# Editing a minibinder against BamB

The target was BamB, an outer membrane protein assembly factor from Rhodobacterales: MSGPPDVAPVTVNGLRIDALHWGKDRGLGQNGGYVTATDPASDTELWAQKVYDITYGDKSPQKYDLFITKLTVVDDGAAVQITDQDGRVFHLDPATRAVRMIMAPVPDAPRPNPRKPS

The starting design was a minibinder of 72 residues: SELARRYLAFLRARKRVGIKFSKSATDSLGRAFRRAAGPGGTERDRRRFLAMLRQAELIFLARLRRKLRRRQ

Predicted complex (target, then binder):
């Protein structure tokens, strides 16, 4: 079934990192591509961080949502590895919130919207 | 029944205060609910639905708090 996948949260440096799927409903302008950090003791969200930009088409905007598919703790807790539906891989530094892409999109990766702009 | 009760409570609360969700979020929740609560629903289906609903509930509460502050 279409829609965002179930993405298990990870814990790093005492923070719970979750995928935020419904960013449009949060006023962030895109569905997918955000993570949140929560203090698990208080269940208080401390921040939300954009991982990547989504460029939407003008005819069917919901067709271009691009969701995070997996979160993994790597580098002995120094980074959170983030994979998306295009097969891109990113590392987030949980202390600085810096994000960098590690792996470019896989050309044959399945997408919820099969229409590509390029 | 517990899935349905929590889901309907969310829908009722959202409508009562006039907080609309996007079509993407609304449709995904509805599909996940029907799969989880319908014949052949699995525990994995239930967990997926509840994870979606929790995120929607947290978004709803954040928006409700903002709406209430604007009235003061």
């Amino acid at each position: 079934m279409s829609g965002p996948p179930d993405v298990a949260p990870v814990t790093v440096n005492g923070l719970r990192i979750d995928a935020l799927h419904w960013g449009k409903d949060r006023g962030l302008g895109q569905n997918g591509g955000y993570v949140t950090a929560t203090d698990p003791a208080s269940d208080t969200e401390l921040w939300a961080q954009k991982v990547y930009d989504i460029t939407y088409g003008d005819k069917s905007p919901q067709k271009y949502d691009l969701f995070i598919t997996k979160l993994t703790v790597v580098d002995d807790g120094a980074a959170v590895q983030i994979t998306d539906q295009d097969g891109r891989v990113f590392h987030l530094d949980p202390a600085t919130r810096a994000v960098r892409m590690i792996m470019a999109p896989v050309p044959d990766a399945p997408r919820p919207n099969p229409r590509k702009p390029s | 029944s517990e899935l349905a009760r929590r889901y309907l409570a969310f829908l009722r609360a959202r409508k009562r205060v006039g907080i609309k969700f996007s079509k993407s979020a609304t449709d995904s929740l509805g599909r996940a609910f029907r799969r989880a609560a319908g014949p052949g629903g699995t525990e994995r289906d239930r967990r997926r639905f509840l994870a979606m609903l929790r995120q929607a509930e947290l978004i709803f509460l954040a928006r409700l708090r903002r709406k209430l502050r604007r009235r003061q």

The site centred on the target's A19–W22 loop and the helical residues D25 and R26, with S2, P4 and D65 nearby. The binder met it with its second and third helices and the loop leading into the second.

Every structure and binding effect here was computed, not measured. Each variant was compared with the baseline, the best design up to that point.

## 1. R63E

We began in the binder's third helix, where R63 only grazed target D25. With glutamate there, predicted binding was much weaker. No reliable pose emerged, but placing a negative charge near an aspartate may have caused repulsion.

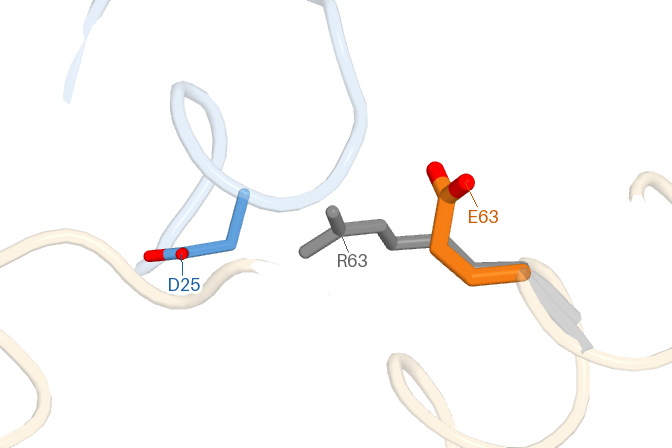
R63E near target D25, overlaid on the baseline pose, with the old side chain gray, the new one orange and target residues blue. Each close-up shows one of several predicted models, with close polar atoms joined by dashes; a bond that most other predictions lack is treated as absent in the text.

## 2. S22A

Binder loop residue S22 hydrogen-bonded to target D25 through both backbone and side chain. The edit to alanine was expected to reduce affinity. The binder's placement became uncertain, plausibly because alanine lacks the hydroxyl that supplied one of those bonds.

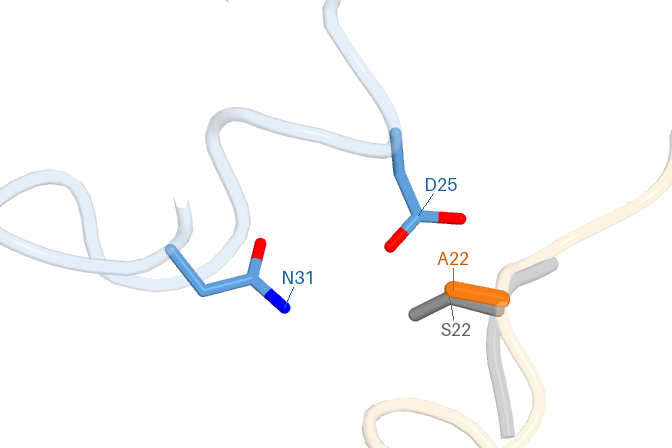
S22A on the baseline pose, with target D25 and N31.

## 3. S22K

What about exchanging that hydrogen-bonding serine for lysine? Predicted binding fell sharply, and no convincing complex formed. Although lysine complements target D25 in charge, its amine probably sits too far out to replace a short hydroxyl.

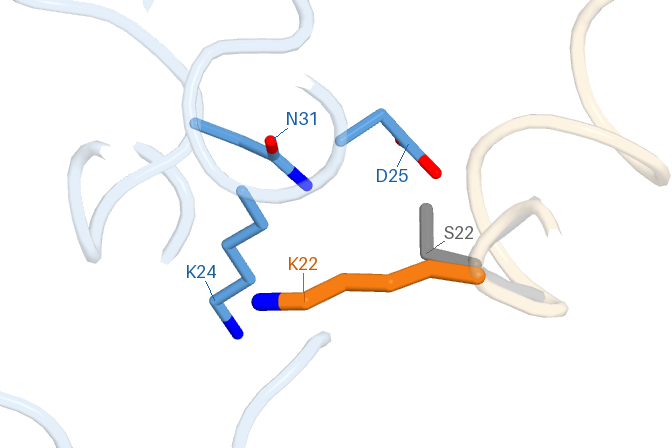
S22K on the baseline pose, with target K24, D25 and N31.

## 4. S22Y

Tyrosine offered target D25 a hydroxyl again, this time on a ring. It was expected to reduce affinity greatly, and gave no dependable pose. Together, these edits suggest that binder position 22 needs a side chain both small and polar.

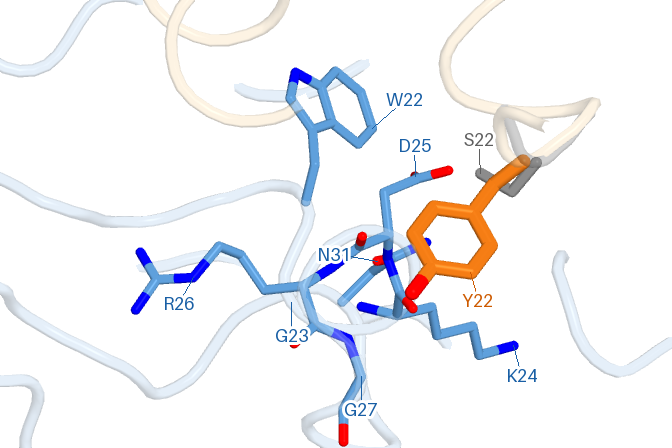
S22Y on the baseline pose, with target W22 through G27 and N31.

## 5. Q55Y

In the third helix, binder Q55 hydrogen-bonded to the backbone of target A19, H21 and W22, and lay against L20, H21 and W22. Tyrosine made predicted binding far weaker. The complex was left undefined; presumably a bulky ring cannot copy an amide that both donates and accepts hydrogen bonds.

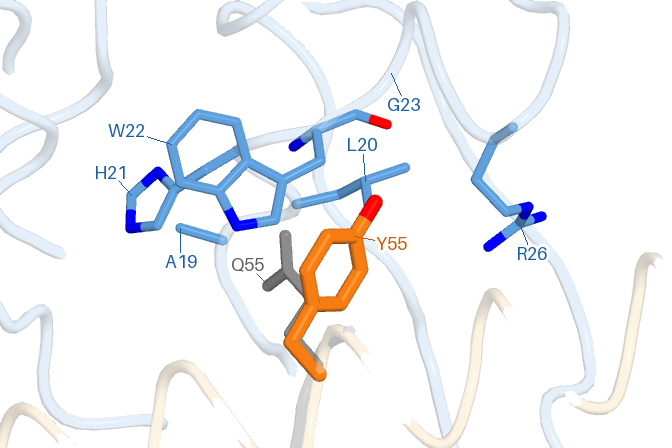
Q55Y on the baseline pose, with target A19 through G23 and R26.

## 6. F21N

Back in the binder's loop, F21 rested against target D25. Predicted binding was weaker with asparagine. There was no reliable pose to inspect, but the smaller, polar side chain probably lost the ring's packing surface.

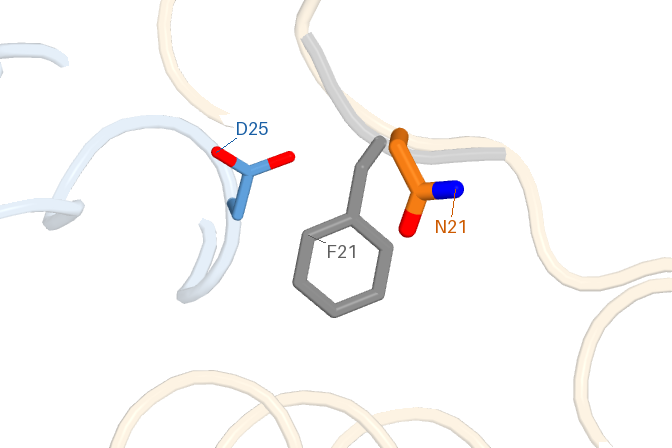
F21N on the baseline pose, beside target D25.

## 7. F21M

Methionine kept a hydrophobic group where F21 had touched target D25. A large loss of affinity was predicted, with no settled placement. The ring's flat, rigid shape may therefore matter, though the contacts do not explain why methionine fared worse than asparagine.

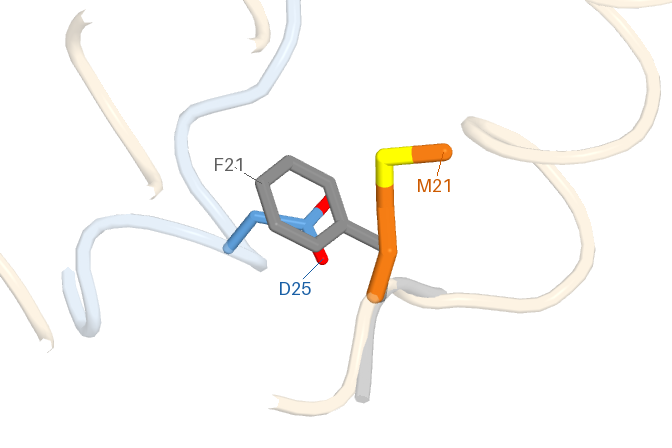
F21M on the baseline pose, beside target D25.

## 8. L58R

Binder L58, in the third helix, had no consistent contact with the target. Arginine there was expected to enhance affinity, and this variant became the baseline. R58 formed a salt bridge with target D43 while lying near the positive target R16. The new attraction apparently outweighed that repulsion.

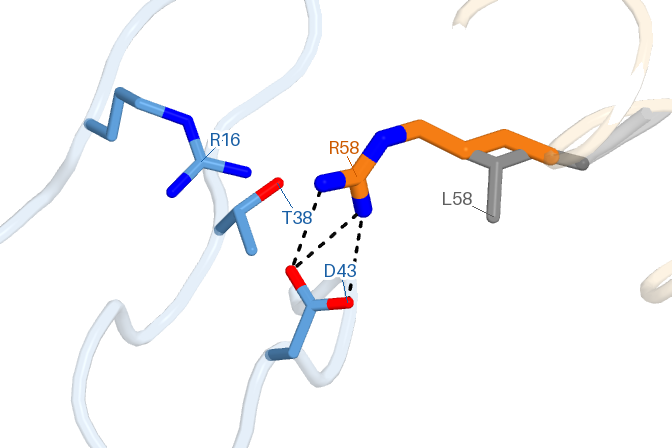
L58R with target R16, T38 and D43.

## 9. S24L

In this baseline, S24 of the binder's second helix only brushed target N31 and D65. With leucine, predicted binding was much weaker and the pose uncertain. A purely hydrophobic side chain probably suits these polar neighbours poorly.

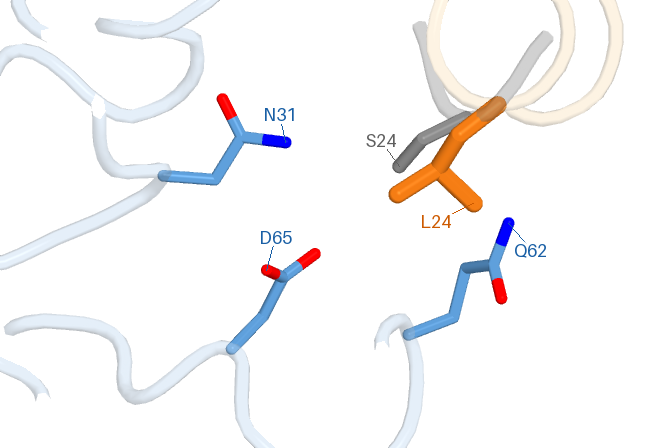
S24L on the baseline pose, with target N31, Q62 and D65.

## 10. S24K

Next, the same serine at the edge of target N31 and D65 became lysine. Predicted binding was stronger, so S24K joined L58R in the baseline.

Binder K24 lay against target W22 and formed a salt bridge with D65. Lysine likely fits because its hydrocarbon stem can cover the ring while its amine reaches the acid. Elsewhere, binder A62 gained contact with target R26, while binder M52 and Q55 lost their packing against target P4 and W22, respectively.

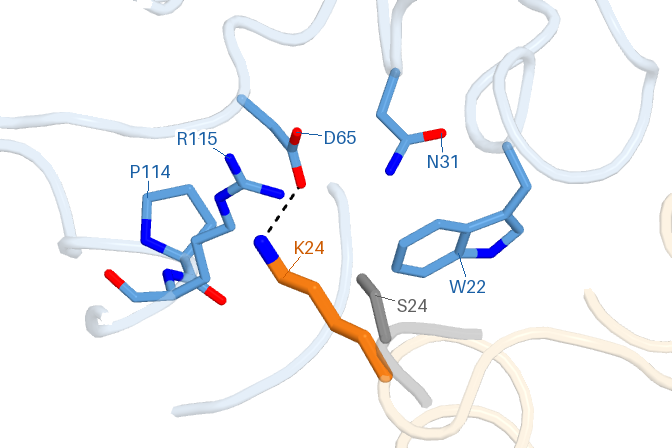
S24K with target W22, N31, D65, P114 and R115.

## 11. R63G

By now, binder R63 hydrogen-bonded to the backbone of target D25. Glycine was expected to reduce affinity markedly. No trustworthy pose remained; removing the side chain would forfeit that bond and might loosen the helix. With R63E, this suggests that arginine contributed something itself.

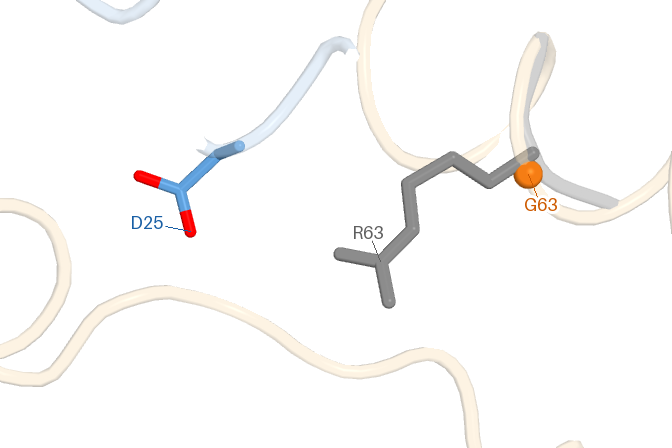
R63G on the baseline pose, near target D25.

## 12. A25P

Binder A25, early in the second helix, sat against target W22. Proline left predicted binding far weaker, without a clear docking position. Its ring and missing backbone NH may have disturbed the helix where it meets the tryptophan.

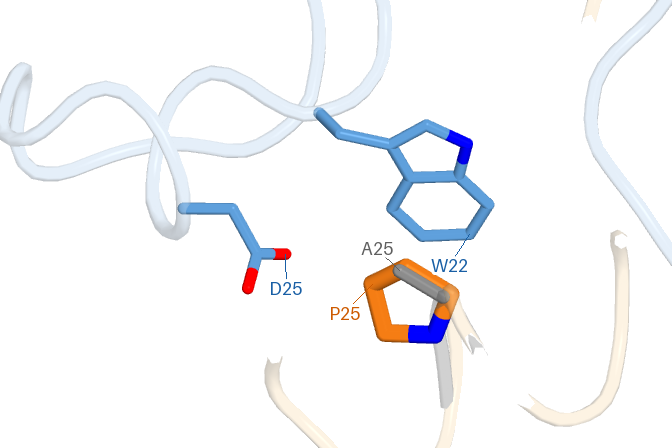
A25P on the baseline pose, with target W22 and D25.

## 13. R58K

This edit kept the positive charge at binder position 58. In the current baseline's model, R58 lay near target R16, though its bridge to D43 was not evident. Lysine was predicted to weaken binding greatly, and the pose became unreliable. Charge alone seems insufficient; arginine's reach and broad guanidinium group may matter, but the contacts do not account for so large a loss.

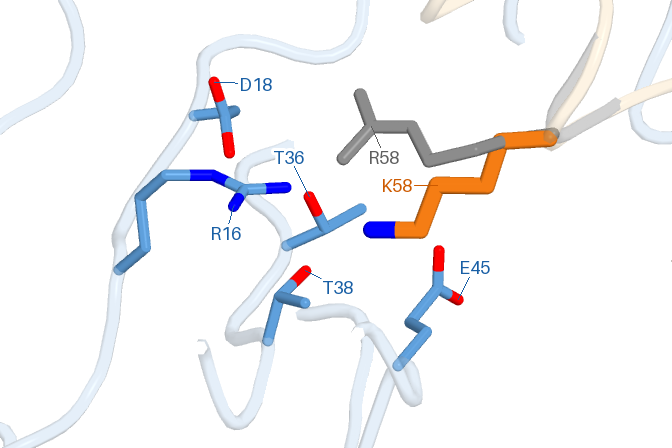
R58K on the baseline pose, with target R16, D18, T36, T38 and E45.

## 14. K20T

Binder K20 sat in the loop without any persistent target contact. Predicted binding was much weaker with threonine, and no credible complex emerged. The contacts offer no explanation, although a branched side chain might reshape the loop carrying binder F21 and S22.

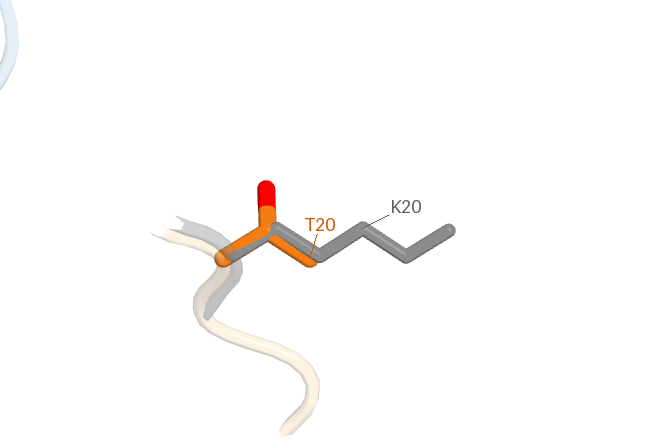
K20T on the baseline pose, with no target residue close enough to draw.

## 15. A62Y

In the third helix, binder A62 touched target R26. Tyrosine was expected to reduce affinity substantially. Aromatic rings can stack on arginine, but this variant found no secure pose, perhaps because there was too little room.

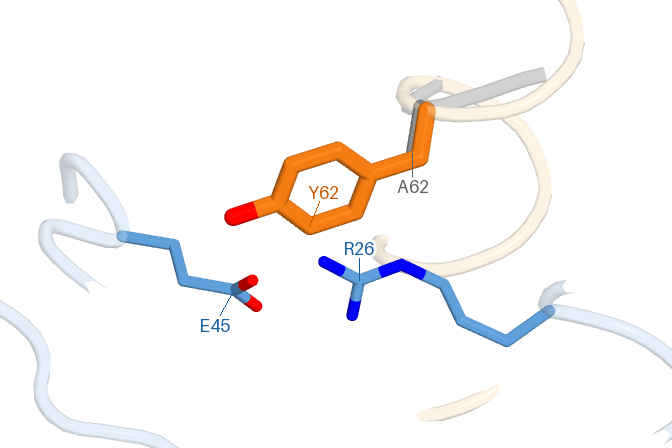
A62Y on the baseline pose, with target R26 and E45.

## 16. K24N

Here asparagine replaced binder K24, which lay on target W22 and paired with D65. Predicted binding dropped steeply.

N24 still hydrogen-bonded to target D65, but the salt bridge and packing on W22 were gone. Binder M52 gained contact with target P4 and W22, while binder S28 left W22 and binder A62 left target R26. A short, neutral side chain apparently could not do lysine's two jobs.

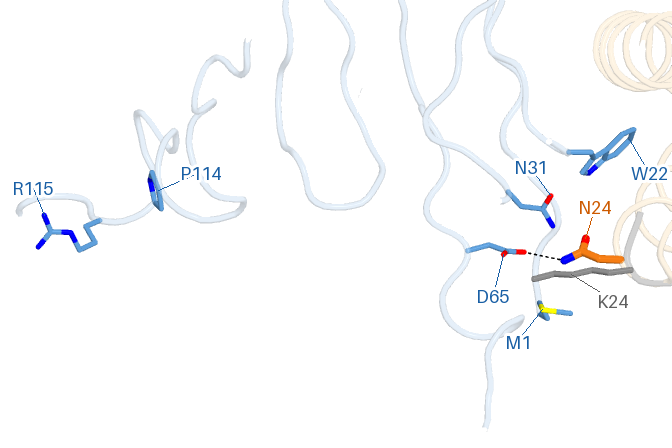
K24N with target M1, W22, N31, D65, P114 and R115.

## 17. Q55Y

This edit returned, now alongside L58R and S24K. Binder Q55 still held the backbone of target A19, H21 and W22 and touched L20 and H21. Once again, predicted binding was far weaker and the placement unresolved. The added contacts evidently could not make up for the amide.

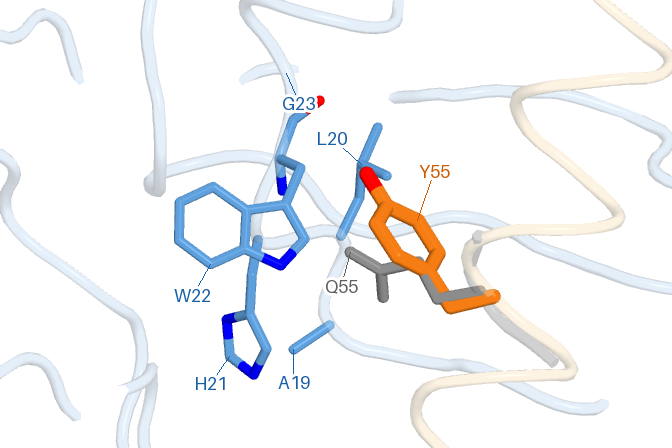
Q55Y on the baseline pose, with target A19 through G23.

## 18. R48Y

Binder R48, in the third helix, hydrogen-bonded to the backbone of target P4. Tyrosine was expected to enhance affinity, and the edit was kept.

Y48 preserved that bond and added packing against target D6, while binder M52 gained contact with target H21. The ring probably gave the target's N-terminal loop a broader surface to rest on without sacrificing the hydrogen bond.

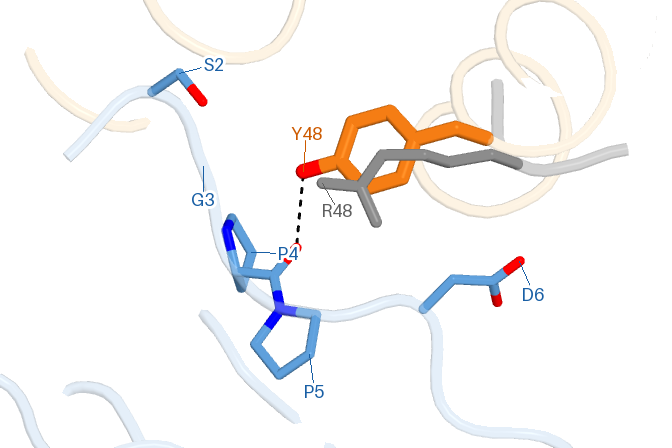
R48Y with target S2, G3, P4, P5 and D6.

## The resulting design

The best design combined S24K/R48Y/L58R: SELARRYLAFLRARKRVGIKFSKKATDSLGRAFRRAAGPGGTERDRRYFLAMLRQAERIFLARLRRKLRRRQ

Its predicted binding was much stronger than that of the starting design, and its interface was modelled with confidence.

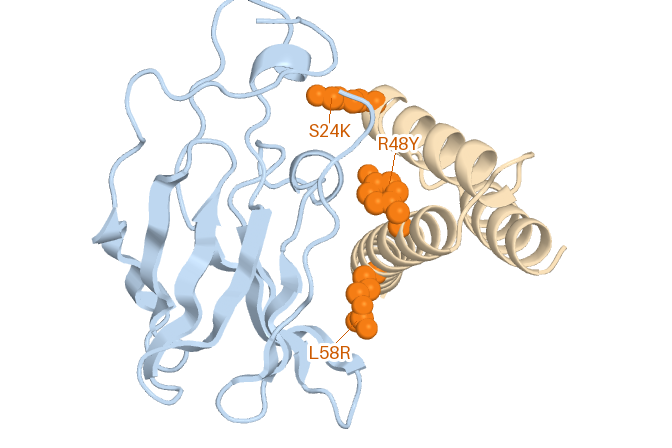
The final complex, with the target pale blue, the binder pale orange and side chains that differ from the start as orange spheres.

## What this target wants

At the centre, the predictions favored glutamine at binder position 55 to hold the backbone of target A19, H21 and W22, and serine at 22 to hydrogen-bond with target D25, with phenylalanine at 21 packing beside it. Binder A25, S28 and I59 surrounded target W22, and binder M52 touched target H21; of these four, only A25 was edited.

Around that centre, they favored side chains with reach: lysine at binder position 24 for target W22 and D65, arginine at 58 for target D43, and tyrosine at 48 for target P4 and D6. They also favored keeping the binder's small A62 against target R26, along with binder R63 and K20, despite K20's lack of steady contact.

The predictions argued against bulk at binder positions 22, 55 and 62, proline at 25, leucine or asparagine at 24, and glutamate or glycine at 63. Even the seemingly mild F21M and R58K were expected to reduce affinity greatly, suggesting that this site asks for particular shapes as well as matching chemistry.